Nanobody variants against a bacterial response regulatory domain-containing protein

The target, a response regulatory domain-containing protein from bacteria: MKKVLVIEDELNLCKSIEEILSAEGYTVVTASDGEEGLRLAVSETPDLVLLDLILPKKDGFSVLKELRENEATSKIPVIVLSNLGEMEDVGRVLELGANRYLVKTDYKLAEVVEKVKETLNKK

The starting nanobody, numbered sequentially along its chain: EVQLVESGGGLVQPGGSLTLSCAASGFSISTHQNAWYRQAPGKKRELVAFISTRGLTWYMDSVKGRFTISRDNAKNSVYLQMNSLRAEDTAVYYCAAWDLRTRRQSWGQGTLVTVSS

Predicted complex (target, then binder):
């Protein structure tokens, strides 16, 4: 059973993502800030991280950088889901090693779930 | 001195194809991140496609599988191949370049793409 870590500080969105992923058969772990997210990435060893960039305590850019610098987490696929949609933000995230960048305003929640499935089933 | 000049826009039928070109002068595209943005009438400008200095690509979901960004360092040019065009792709398309070192973004003047049935 695949495990997904969701790092998102907006409570309603986080709960909605957890519910739809759980309905698809994933084990879901949630974090509401970047520090909790990093801790759980190590302790829960998820198969995928869904990461918001705007987070309290430690922002998503810093989280992504640290995930890639730590051998225990460096290969975990990361999908960034963020309201930020400019070339600077997309470029920075991709150079830090994210697998996908989804702009929140471009996607419905069901489409986010589809991207999670695609990334987890990547050959 | 630094310039980006788009070309290749025009009128095309739904399902058709266009190639947009962006010629850079005053700098080398190989040291920049490059992108295409578009702006439809009455809408915000949106990022369509992106290519990093290392060749990593990104596409907005609605164009993925239909559009391809590429660059040719020898010609100092960036391209957007647009296939299977739809009415909603109608917009002014802008080439943009981001210098990671100076944190400066440069823009072209835009080229109009009209997809009309």
């Amino acid at each position: 059973m695949k495990k997904v870590l969701v790092i998102e500080d907006e409570l309603n969105l986080c709960k909605s993502i957890e519910e739809i992923l759980s309905a698809e058969g994933y084990t879901v772990v949630t974090a509401s800030d970047g520090e909790e997210g990093l801790r759980l990435a190590v302790s829960e060893t998820p198969d995928l991280v869904l990461l918001d960039l705007i987070l309290p305590k430690k922002d998503g850019f810093s989280v992504l950088k640290e995930l890639r610098e730590n051998e225990a987490t460096s290969k975990i696929p990361v999908i960034v889901l963020s309201n930020l949609g400019e070339m600077e933000d997309v470029g920075r995230v991709l150079e830090l090693g994210a697998n996908r960048y989804l702009v929140k305003t471009d996607y419905k929640l069901a489409e986010v779930v589809e991207k999670v499935k695609e990334t987890l089933n990547k050959k | 001195e630094v310039q980006l000049v788009e070309s290749g826009g025009g009128l095309v039928q739904p399902g058709g194809s266009l190639t947009l070109s962006c010629a850079a002068s005053g700098f080398s595209i190989s040291t920049h991140q490059n992108a295409w943005y578009r702006q439809a009438p009455g809408k915000k400008r949106e990022l369509v496609a992106f290519i990093s200095t290392r060749g990593l690509t990104w596409y907005m979901d609605s164009v993925k599988g239909r559009f391809t960004i590429s660059r040719d360092n020898a010609k100092n040019s960036v391209y957007l191949q647009m296939n299977s065009l739809r009415a909603e792709d109608t917009a002014v398309y802008y080439c943009a370049a981001w210098d990671l070192r100076t944190r400066r973004q440069s823009w072209g003047q835009g080229t109009l793409v009209t997809v009309s049935s």

All structures and outcomes described here are predictions from a structural model, and none has been verified by measurement.

Round 1. Would changing Trp58 to Met in the binder's CDR2 disrupt binding? Result: Yes, predicted binding is weaker. The tryptophan rests against target Val90, Tyr101 and Val103 and hydrogen bonds to the Tyr101 backbone. The methionine variant cannot be placed reliably, plausibly because it lacks both the broad ring and its hydrogen bond donor.

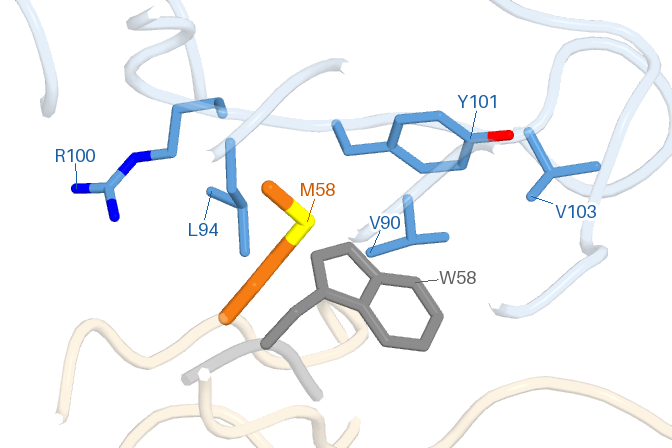
Trp58 to Met, with the old side chain in gray, the new one in orange, and target Val90, Leu94, Arg100, Tyr101 and Val103 in blue. In every panel, a dashed line is a polar contact in that particular model; only those that persist from model to model count as bonds in the text.

Round 2. Is binding better after changing Leu56 to Gln in CDR2, or not? Result: Not better; it is predicted to be worse. The leucine lies against target Leu94, and with glutamine the binding arrangement becomes uncertain. A polar amide probably makes a poor partner for that hydrophobic helix residue.

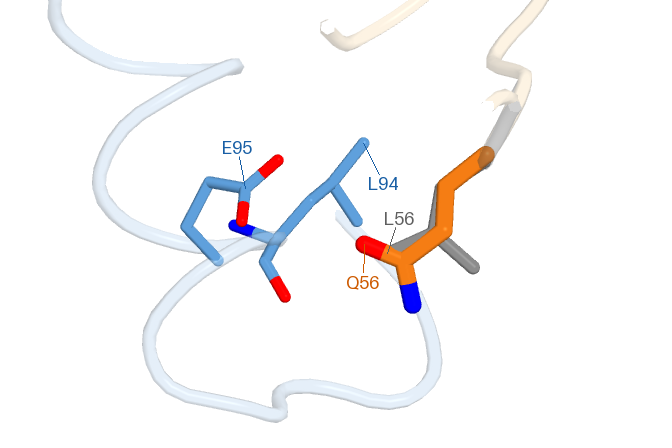
Leu56 to Gln, overlaid on the earlier design's pose, with target Leu94 and Glu95.

Round 3. Would Thr53 to Ser in CDR2 be a gain or a loss for binding? Result: A predicted gain, and this variant becomes the running best. Neither residue keeps a steady contact with the target. Elsewhere, binder Asp61 is no longer close to the similarly charged target Glu111, while binder Trp58 loses its packing against target Tyr101. Less repulsion may help, but the contacts do not clearly explain the gain.

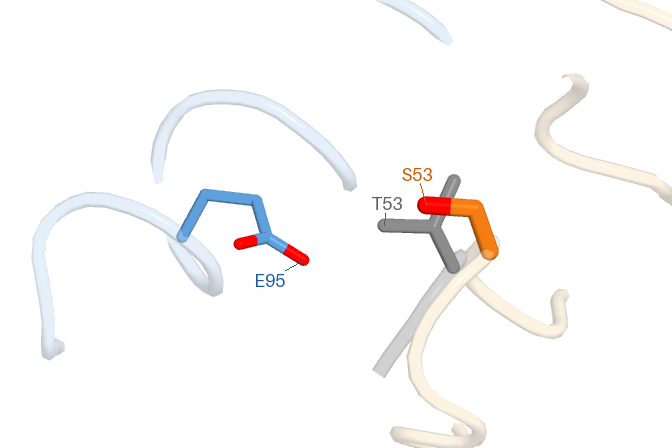
Thr53 to Ser, shown with target Glu95.

Round 4. For Ser52 to Thr in CDR2, which way does binding move, if at all? Result: Downward: modelled binding deteriorates sharply. The serine hydrogen bonds to target Glu95, whereas the threonine variant has no dependable placement. Since threonine keeps the hydroxyl, its extra methyl group may be more than this spot can accommodate.

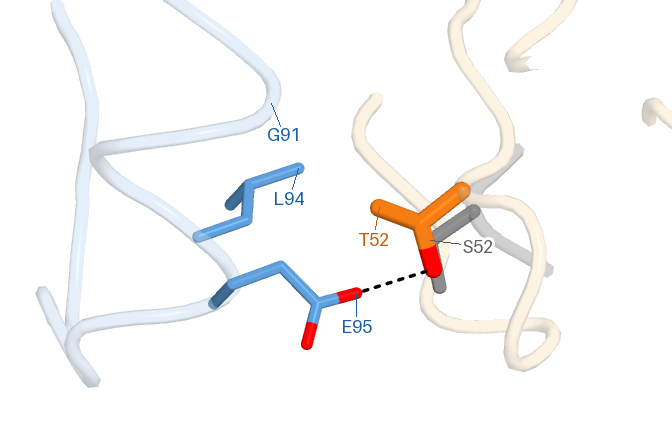
Ser52 to Thr, shown with target Gly91, Leu94 and Glu95.

Round 5. Does Trp98 to Thr in CDR3 give a stronger binder, a weaker binder, or no change? Result: A weaker binder, by prediction. Tryptophan covers target Met87 and Glu88, but threonine reaches only Glu88. Binder Gln33 and Gln105 also lose their hold on Met87, so poorer burial of that hydrophobic side chain is a likely cost.

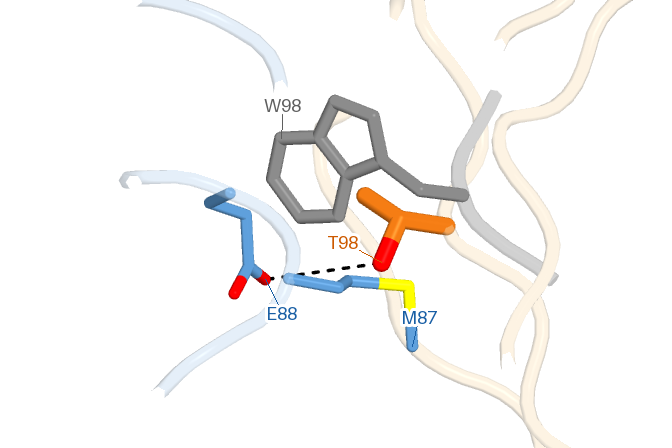
Trp98 to Thr, shown with target Met87 and Glu88.

Round 6. Would Ala97 to Ile in CDR3 disrupt binding? Result: No, computed binding looks about the same, and the replacement is not kept. Both side chains only graze target Met87, so the added bulk makes no new contact. Binder Gln33 stops packing against Met87, with no evident net penalty.

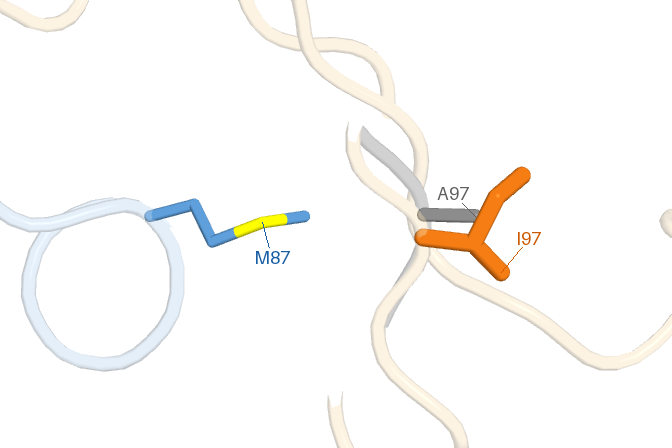
Ala97 to Ile, shown with target Met87.

Round 7. Is binding better after changing Gln33 to Asp in CDR1, or not? Result: Better, yes, in the prediction, and Asp33 joins Ser53 in the running best. Glutamine leans on target Met87, while the shorter aspartate only brushes Met87 and Gly91. Around target Glu95, binder Leu56 gains packing and binder Ser52 loses its hydrogen bond. The loops may settle differently, but these exchanges offer no clear reason for the improvement.

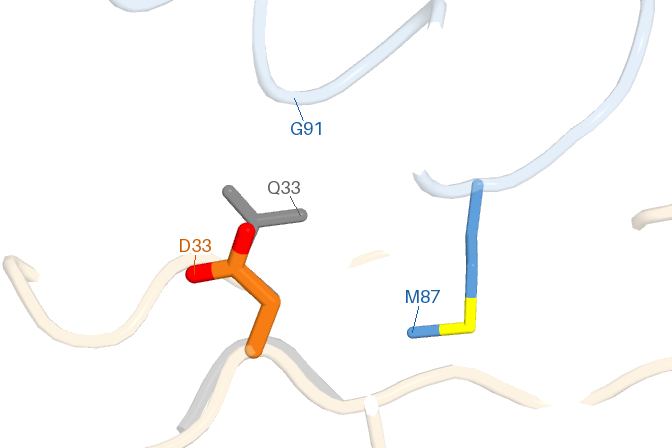
Gln33 to Asp, shown with target Met87 and Gly91.

Round 8. Would Ser52 to Asp in CDR2 be a gain or a loss for binding? Result: A large predicted loss. In the running best the serine makes only glancing contact with target Glu95, yet the aspartate variant yields no trustworthy complex. Both threonine and aspartate are larger than serine, which suggests limited room. Aspartate may also repel the nearby glutamate.

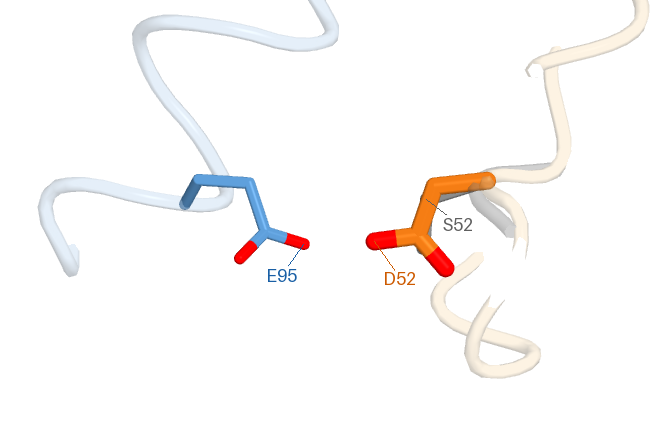
Ser52 to Asp, overlaid on the earlier design's pose, with target Glu95.

Round 9. For Gln105 to Lys in CDR3, which way does binding move, if at all? Result: Upward: predicted binding improves, and Lys105 is carried forward in the running best. Like glutamine, lysine sits against target Met87, but it adds salt bridges to Glu86 and Glu88 on either side. Its hydrocarbon stem and positive tip appear well matched to a hydrophobic residue flanked by two acids.

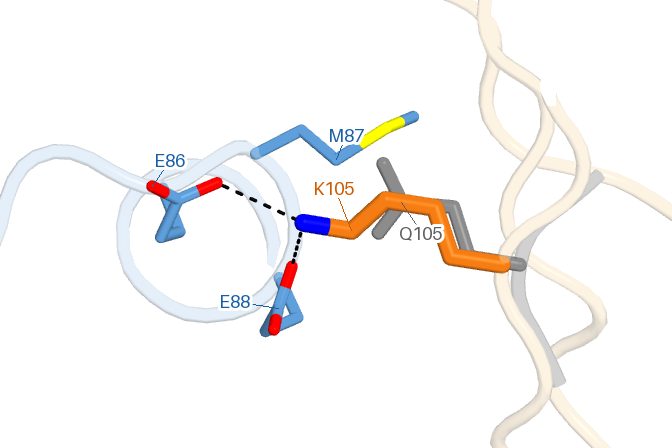
Gln105 to Lys, shown with target Glu86, Met87 and Glu88.

Round 10. Does Arg54 to Leu in CDR2 give a stronger binder, a weaker binder, or no change? Result: A much weaker binder, as modelled. Arginine forms a salt bridge with target Glu95, which the uncharged leucine cannot do. The variant's position on the target becomes uncertain, suggesting that this charge pair helps anchor the loop.

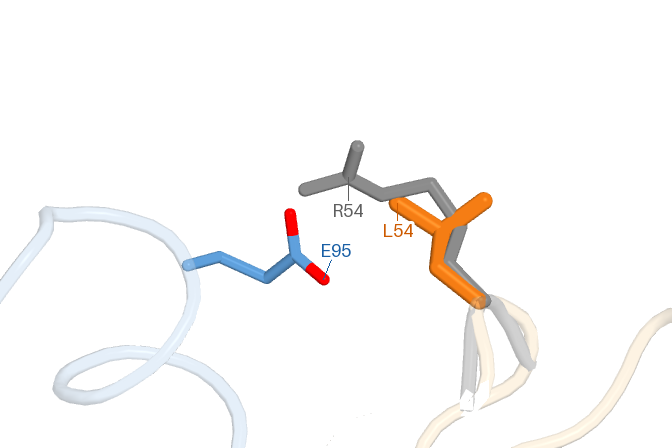
Arg54 to Leu, overlaid on the earlier design's pose, with target Glu95.

Round 11. Would Ala96 to Asp in CDR3 disrupt binding? Result: Yes, predicted binding is severely disrupted. Either residue scarcely reaches target Met87, and binder Trp58 even gains contact with target Val103, so the contacts do not account for the loss. One possibility is that a charge is costly to bury at the base of CDR3.

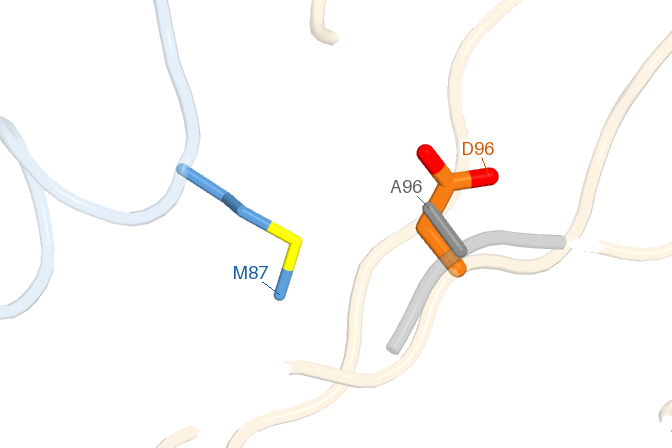
Ala96 to Asp, shown with target Met87.

Round 12. Is binding better after changing Trp58 to Ile in CDR2, or not? Result: Not better; it is expected to be far worse. In the running best, tryptophan presses on target Val90 and hydrogen bonds to the backbone of target Tyr101. No convincing arrangement emerges with isoleucine. As with methionine, hydrophobic character alone seems insufficient here.

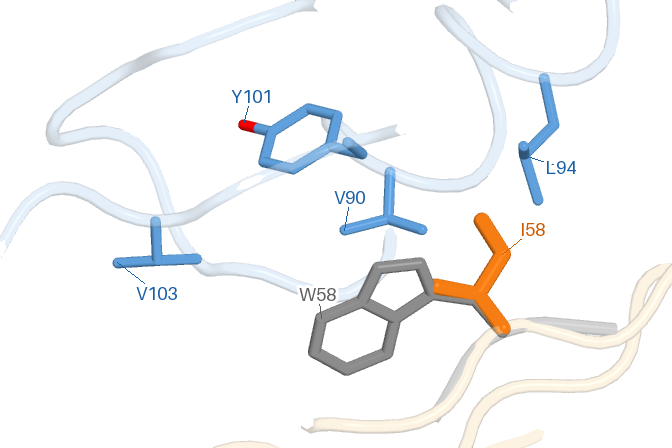
Trp58 to Ile, overlaid on the earlier design's pose, with target Val90, Leu94, Tyr101 and Val103.

Round 13. Would Trp58 to Phe in CDR2 be a gain or a loss for binding? Result: A computed loss. Phenylalanine fits against target Val90 and Tyr101 but cannot donate the hydrogen bond to the backbone. Binder Lys64 also comes near the positive target Lys115. Taken together, the replacements at position 58 suggest that an aromatic ring helps seat the binder and that tryptophan's ring NH adds something further.

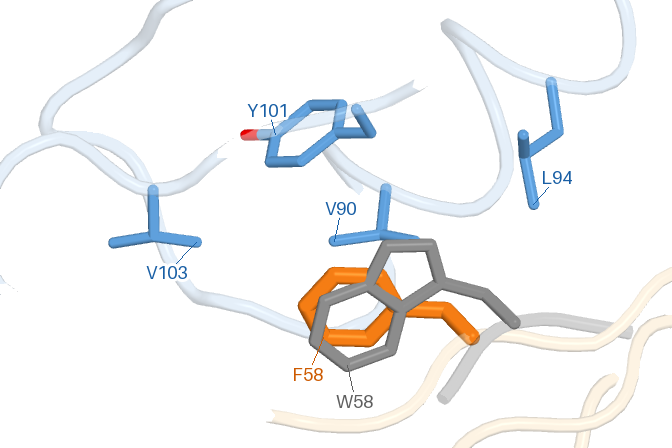
Trp58 to Phe, shown with target Val90, Leu94, Tyr101 and Val103.

Round 14. For Lys105 to Tyr in CDR3, which way does binding move, if at all? Result: Downward: modelled binding deteriorates. Tyrosine lies along target Met87 and Glu88 and hydrogen bonds to the latter, but lysine's salt bridges to Glu86 and Glu88 are gone. A neutral donor apparently does not make up for a positive charge on this acidic patch.

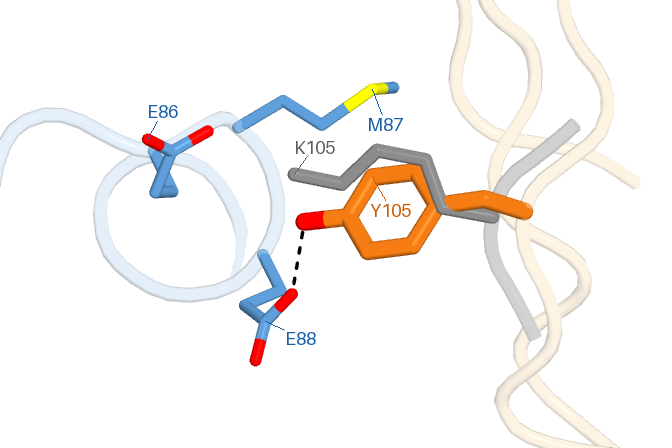
Lys105 to Tyr, shown with target Glu86, Met87 and Glu88.

Round 15. Does Phe50 to Val in CDR2 give a stronger binder, a weaker binder, or no change? Result: A weaker binder is predicted. The phenyl ring spans target Met87, Val90, Gly91 and Leu94 along one helix face, whereas valine reaches only the first two. Binder Ser52 regains its hydrogen bond to target Glu95 and binder Trp58 picks up target Leu94, but these seem not to compensate for the missing ring.

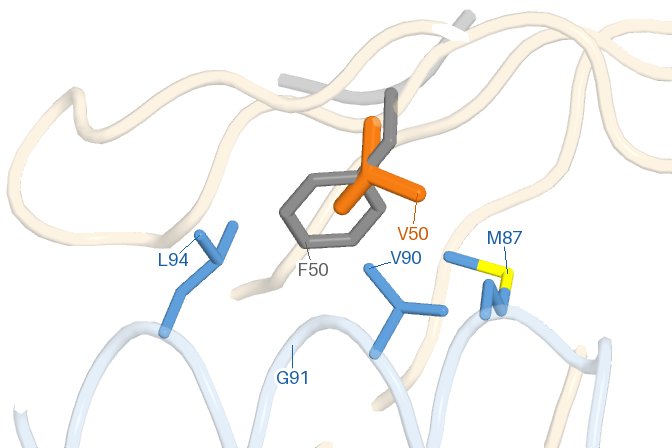
Phe50 to Val, shown with target Met87, Val90, Gly91 and Leu94.

Round 16. Would Ala96 to Tyr in CDR3 disrupt binding? Result: Yes, the predicted disruption is large. Alanine only skims target Met87, and the tyrosine variant cannot be positioned with confidence. Since aspartate also fares badly, this site may need a small side chain to preserve the binder's own shape.

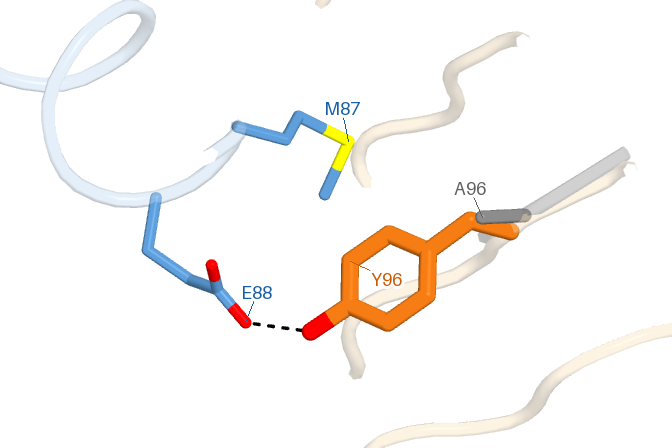
Ala96 to Tyr, shown with target Met87 and Glu88.

Round 17. Is binding better after changing Ala97 to Met in CDR3, or not? Result: Not better; predicted binding is essentially unchanged, and alanine stays. Methionine, like alanine, has only marginal contact with target Met87, although binder Arg54 gains packing against target Glu95. As with isoleucine, extra hydrophobic bulk seems tolerated but unrewarded.

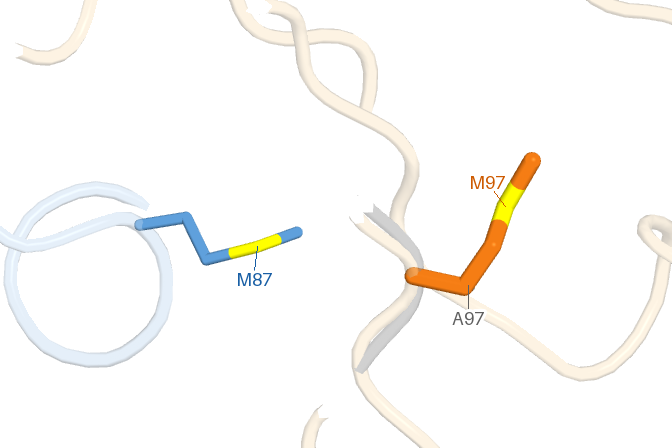
Ala97 to Met, shown with target Met87.

The best design overall comes from round 9 and carries Gln33 to Asp, Thr53 to Ser and Gln105 to Lys. It is predicted to bind far better than the starting nanobody, with moderate confidence in the modelled interface.

Its sequence: EVQLVESGGGLVQPGGSLTLSCAASGFSISTHDNAWYRQAPGKKRELVAFISSRGLTWYMDSVKGRFTISRDNAKNSVYLQMNSLRAEDTAVYYCAAWDLRTRRKSWGQGTLVTVSS

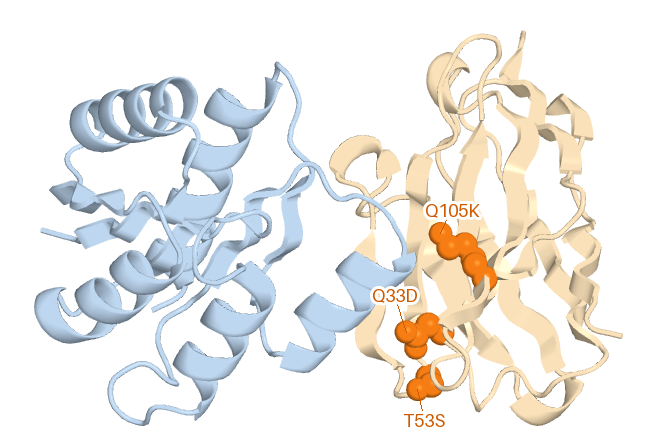
The whole final complex, with the target in pale blue, the binder in pale orange, and the side chains that differ from the start as orange spheres.

What does this target want from a binder? The predictions favor hydrophobic cover for the target helix face formed by Met87, Val90, Gly91 and Leu94. Large aromatic side chains at binder Phe50 and Trp98 supply it, along with the nonpolar Leu56, while Trp58 both covers target Val90 and hydrogen bonds to the backbone of target Tyr101. Binder Ala35, Tyr37 and Leu47 also surround target Met87, and Tyr37 hydrogen bonds to target Glu86 and the Met87 backbone, though these binder positions are untested.

Around that core, the predictions favor positive side chains facing the target's acids: binder Arg54 at Glu95, and binder Lys105 at Glu86 and Glu88. Binder Asp61, also untested, pairs with target Lys115 in the final model. Asp33 and Ser53 are preferred in the binder for less clear reasons, and enlarging Ala97 brings no predicted benefit. The changes to avoid are shrinking the interface aromatics, putting a polar amide at position 56, removing the charge at 54 or 105, and adding bulk or negative charge at Ser52 or Ala96.